The target is an MmcQ/YjbR family DNA-binding protein from the Sinorhizobium/Ensifer group.

Target sequence: MLTEELEKLALSLPGTQENAHFGTRDFRVGKRIFMSLPEAGRVVFKFTRDQQRMLLEMEPGVCAAVPGGWGDRGWTSLYFVGADEELIRQSMETAWRNVAPKNLVRKNGRH

Starting antibody Fv, numbered sequentially along each chain: VH: EVQLVQSGAEVKKPGSSVKVSCKASGYTFTYYAISWVRQAPGQGLEWMGEIVTRVLIPYYAQKFQGRVTITADESTSTAYMELSSLRSEDTAVYYCARLVLNDKSFAYWGQGTLVTVSS VL: NFMLTQPHSVSESPGKTVTISCTRSSGSILDSYVQWYQQRPGSAPTTVIYRNNKRFSGVPDRFSGSIDSSSNSASLTISGLKTEDEADYYCQSSEPFIPIHVFGGGTKLTVL

All structures and outcomes here are computed predictions, untested by experiment.

## Round 1: L:F97

The change is F to Y at position L:97 (L: and H: mark the binder's light and heavy chains; target residues have no prefix). Should it be adopted, the target is predicted to be held far more weakly.

In CDR-L3, L:F97 rests against V44, V66 and W70 while its backbone hydrogen-bonds to R42. With tyrosine, no reliable binding pose emerges. The added hydroxyl may be hard to accommodate among these nonpolar groups.

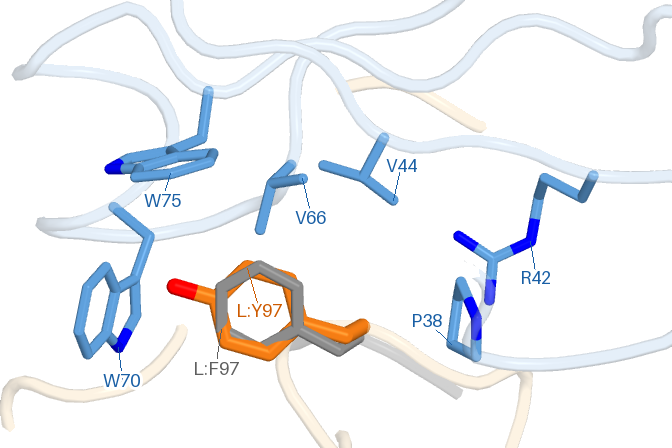
F (gray) to Y (orange) at position L:97, overlaid on the earlier pose, with target residues including V44, V66 and W70 in blue. Each close-up shows one of several predicted models, with close polar atoms joined by dashes; only those that persist from model to model count as bonds in the text.

## Round 2: L:L30

With L to K at position L:30, predicted affinity falls sharply. This CDR-L1 leucine shares a backbone-to-backbone hydrogen bond with G69, and the variant cannot be placed with confidence. Lysine has the same backbone groups, so the leucine side chain may matter for shaping the loop.

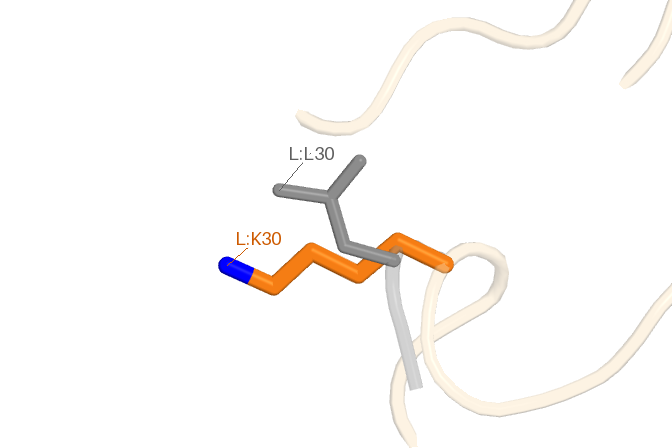
L to K at position L:30, with no target residue near enough to draw.

## Round 3: H:N102

The model suggests that N to Y at position H:102 leaves affinity much lower than before. The CDR-H3 asparagine lies against A64 and hydrogen-bonds to the backbone of A65. The variant's pose is uncertain, but a bulky ring seems unlikely to reproduce that short-range bond.

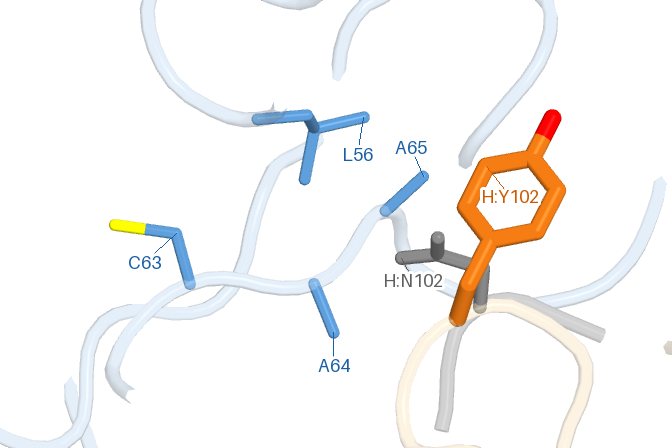
N to Y at position H:102, beside target L56, C63, A64 and A65.

## Round 4: H:R54

Should R to V at position H:54 be adopted, a much weaker hold is expected. The CDR-H2 arginine lies against G61 and V62, whereas valine yields no dependable pose. A short, branched side chain may fail to reach this target loop.

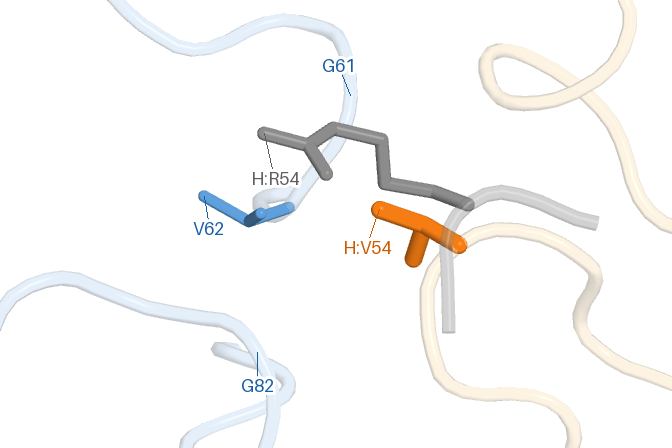
R to V at position H:54, with target G61, V62 and G82.

## Round 5: L:S32

In the event of S to A at position L:32, computed affinity drops steeply. Serine only grazes P67 and G68, and the alanine variant has no clear placement. Such faint contacts do not explain so large a loss.

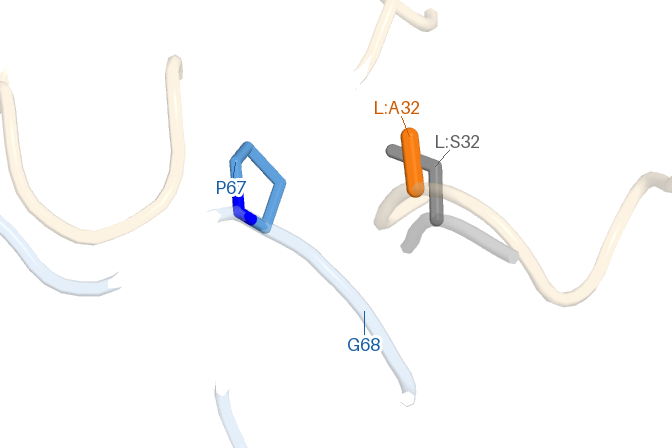
S to A at position L:32, near target P67 and G68.

## Round 6: L:L30

The model puts affinity far lower after L to G at position L:30. The pose that includes the backbone bond to G69 is no longer trustworthy. Since both flexible glycine and charged lysine fare badly, a hydrophobic side chain may be what steadies this loop.

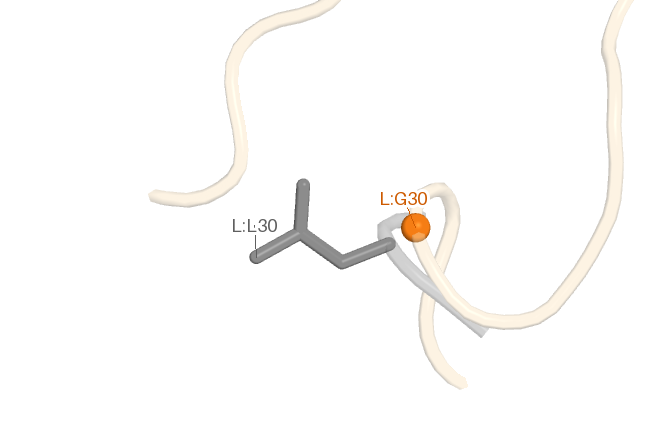
L to G at position L:30, with no target residue within drawing range.

## Round 7: H:N102

If N to M at position H:102 is adopted, predicted binding is much weaker. No convincing pose remains. Methionine, like tyrosine, lacks the compact amide that bonds to the A65 backbone, suggesting that nonpolar bulk cannot replace a well-placed polar group.

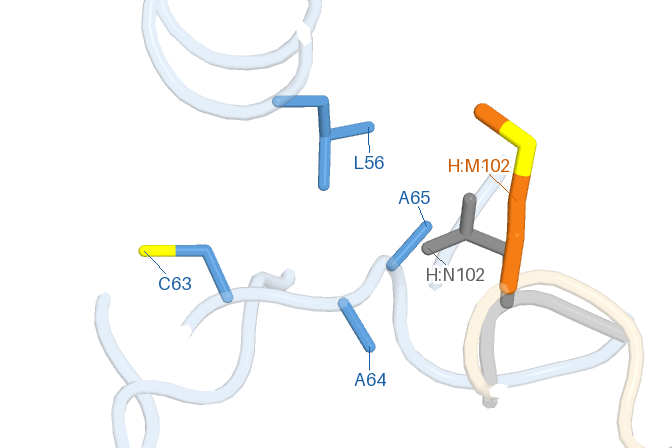
N to M at position H:102, beside target L56, C63, A64 and A65.

## Round 8: H:R54

With R to T at position H:54, affinity is expected to decrease greatly. Contact with G61 and V62 gives way to an uncertain pose. Threonine resembles valine in shape, and its hydroxyl brings no rescue, so arginine's length or charge probably matters.

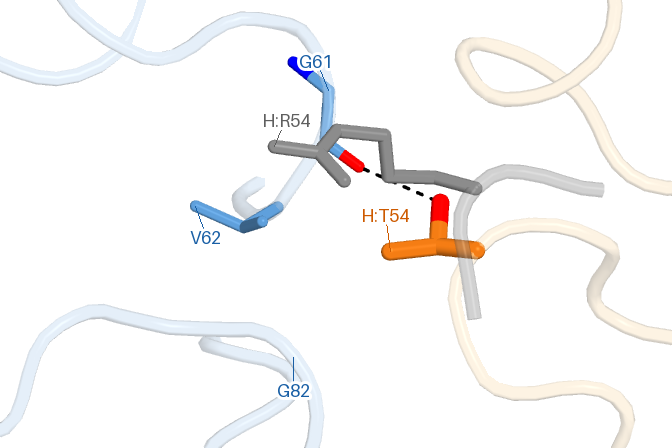
R to T at position H:54, with target G61, V62 and G82.

## Round 9: L:D31

The model suggests that D to V at position L:31 leaves affinity far lower. Aspartate only brushes the stretch from P67 to W70, yet valine leaves the pose unresolved. These contacts offer little explanation, though the loop may need a polar residue here. The starting design remains the current lead.

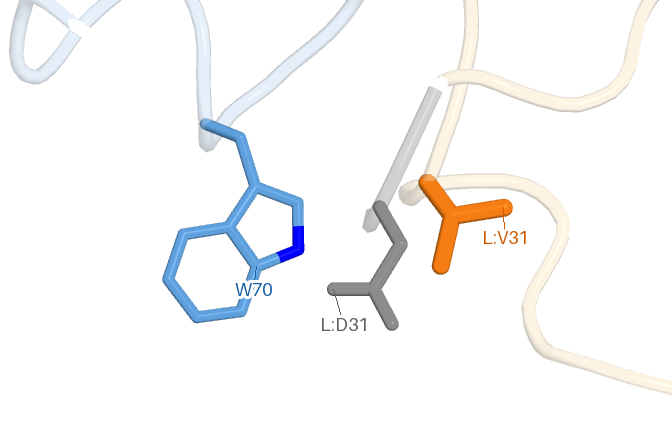
D to V at position L:31, next to target W70.

## Round 10: H:I57

Should I to L at position H:57 be adopted, the target is predicted to be held more tightly. Isoleucine touches V81, while leucine meets G41 instead. Nearby in CDR-H2, H:R54 gains a hydrogen bond to the P60 backbone. Moving the branch point outward preserves hydrophobicity and may let the loop settle better. This variant becomes the current lead.

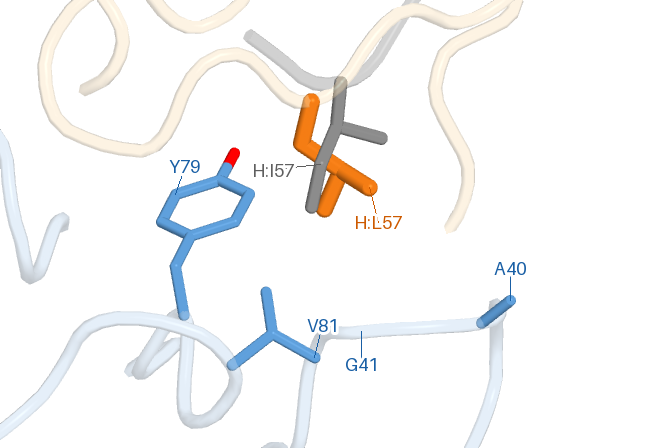
I to L at position H:57, among target A40, G41, Y79 and V81.

## Round 11: H:K104

In the event of K to E at position H:104, modelled affinity falls far below that of the current lead. The CDR-H3 lysine leans on P67, and the glutamate variant finds no reliable pose. The shorter chain, the reversed charge or both could be responsible.

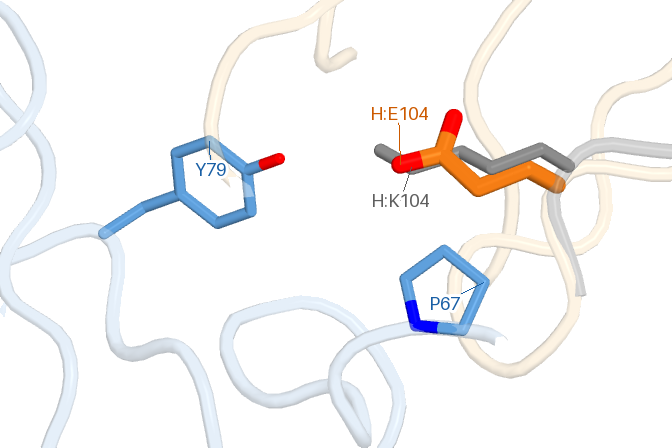
K to E at position H:104, with target P67 and Y79.

## Round 12: L:S32

The model indicates much lower affinity after S to N at position L:32. Serine's light touch on P67 and G68 gives way to a doubtful pose. Alanine removes the hydroxyl and asparagine adds bulk, so the position may need a side chain both small and polar.

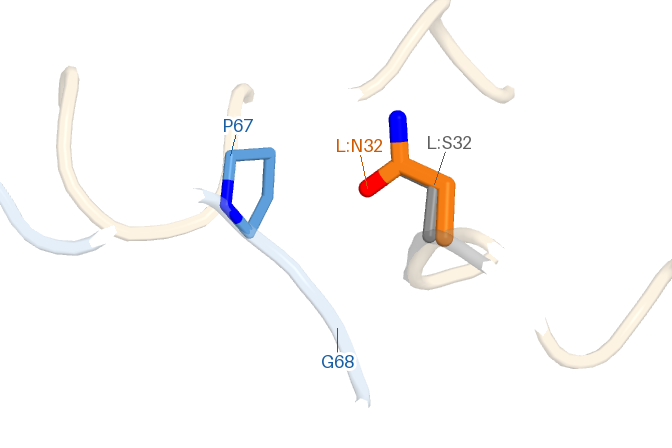
S to N at position L:32, near target P67 and G68.

## Round 13: H:Y31

Should Y to W at position H:31 be adopted, the target is expected to be held about equally tightly. Either CDR-H1 ring rests on P60, and the larger one apparently adds little against so small a partner. The current lead keeps tyrosine.

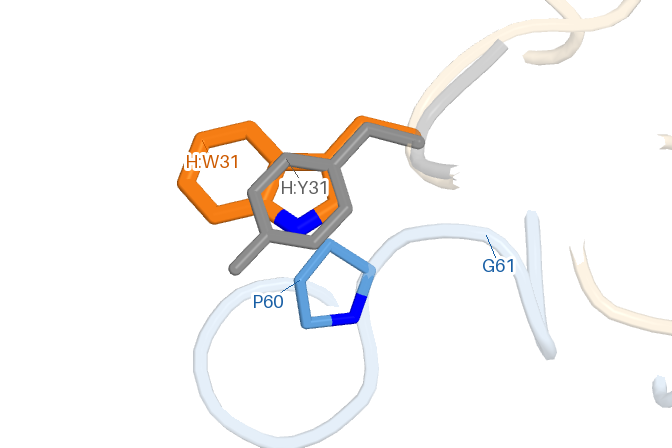
Y to W at position H:31, beside target P60 and G61.

## Round 14: H:A107

With A to D at position H:107, predicted affinity increases. Neither residue makes lasting contact with the target, so contacts do not account for the gain. An effect on the shape of CDR-H3 is possible. The change joins H:L57 in the current lead.

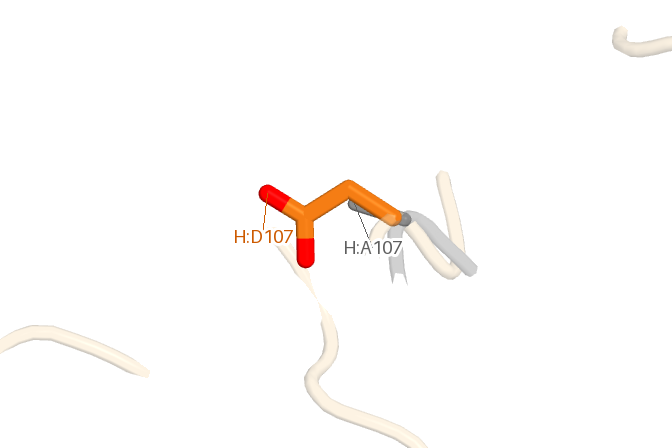
A to D at position H:107, with no target residue close enough to show.

## Round 15: L:P99

The model suggests that P to T at position L:99 leaves affinity higher than before. Proline simply rests against E39, whereas threonine hydrogen-bonds to it through both backbone and side chain. Threonine offers a backbone NH and a hydroxyl, both good partners for a carboxylate and both absent from proline. The new bonds appear to outweigh the accompanying loss of the bond between H:R54 and P60. The change is carried forward.

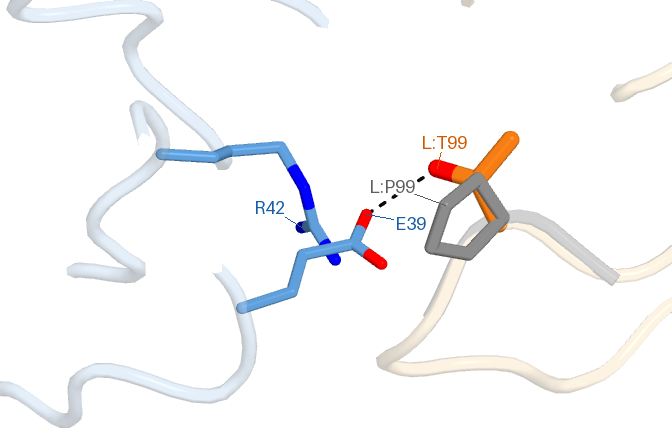
P to T at position L:99, with target E39 and R42.

## Round 16: L:F97

Should F to V at position L:97 be adopted, a weaker hold is predicted. Valine keeps the backbone bond to R42 but touches P38 in place of V44, V66 and W70. Elsewhere, H:V55 loses contact with Y79, L:L30 its bond to G69, and L:D31 its packing against W70. Taken with the tyrosine result, this suggests that a large, wholly nonpolar ring helps seat several loops. The current lead keeps phenylalanine.

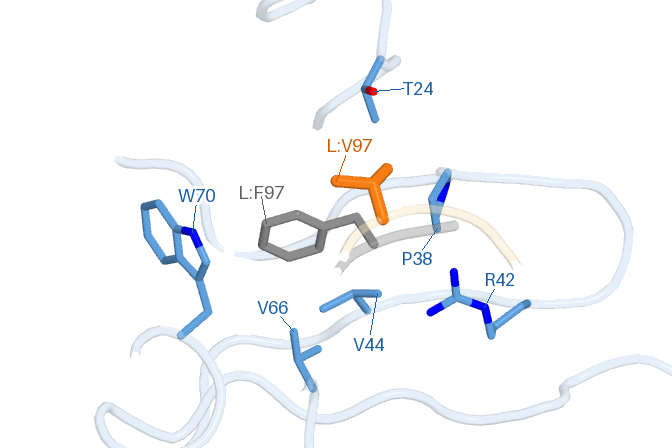
F to V at position L:97, among target residues including P38, R42, V44, V66 and W70.

## What the target asks of a binder

The best design carries I to L at position H:57, A to D at position H:107 and P to T at position L:99. It is predicted to bind far better than the start, with a confidently modelled interface.

Final sequence: VH: EVQLVQSGAEVKKPGSSVKVSCKASGYTFTYYAISWVRQAPGQGLEWMGEIVTRVLLPYYAQKFQGRVTITADESTSTAYMELSSLRSEDTAVYYCARLVLNDKSFDYWGQGTLVTVSS VL: NFMLTQPHSVSESPGKTVTISCTRSSGSILDSYVQWYQQRPGSAPTTVIYRNNKRFSGVPDRFSGSIDSSSNSASLTISGLKTEDEADYYCQSSEPFITIHVFGGGTKLTVL

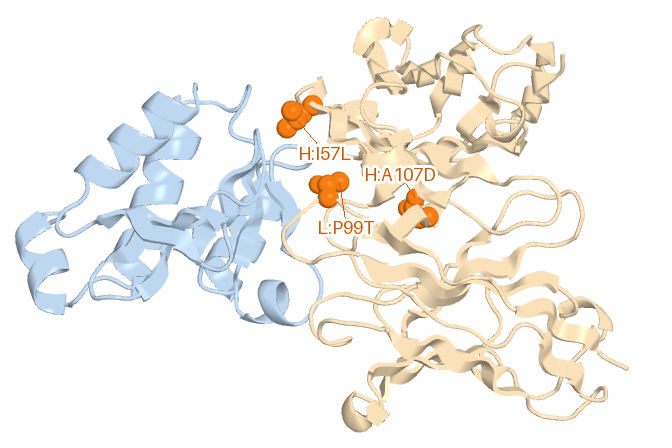
The whole final complex, with the target pale blue, the binder pale orange and side chains that differ from the start as orange spheres.

The predictions favor phenylalanine at L:97 against V44, V66 and W70, asparagine at H:102 for the A65 backbone, and threonine at L:99 to bond with E39. They prefer long, basic side chains at H:54, against G61 and V62, and at H:104, against P67. Leucine suits H:57, and either tyrosine or tryptophan serves at H:31. Further contacts, not varied here, include H:V52, H:V55, H:Y59 and H:L101 around Y79, and the hydrogen bond from L:Y33 to D72.

In CDR-L1, the predictions favor keeping L:L30, L:S32 and L:D31, which hydrogen-bonds to W70 in the final complex. They also favor aspartate at H:107, despite its lack of steady contact. They disfavor a hydroxyl-bearing ring or a small side chain at L:97, larger replacements for the H:102 amide, short branched residues at H:54 and charge reversal at H:104. Sparse contact with the target is no sign that a position is free to change.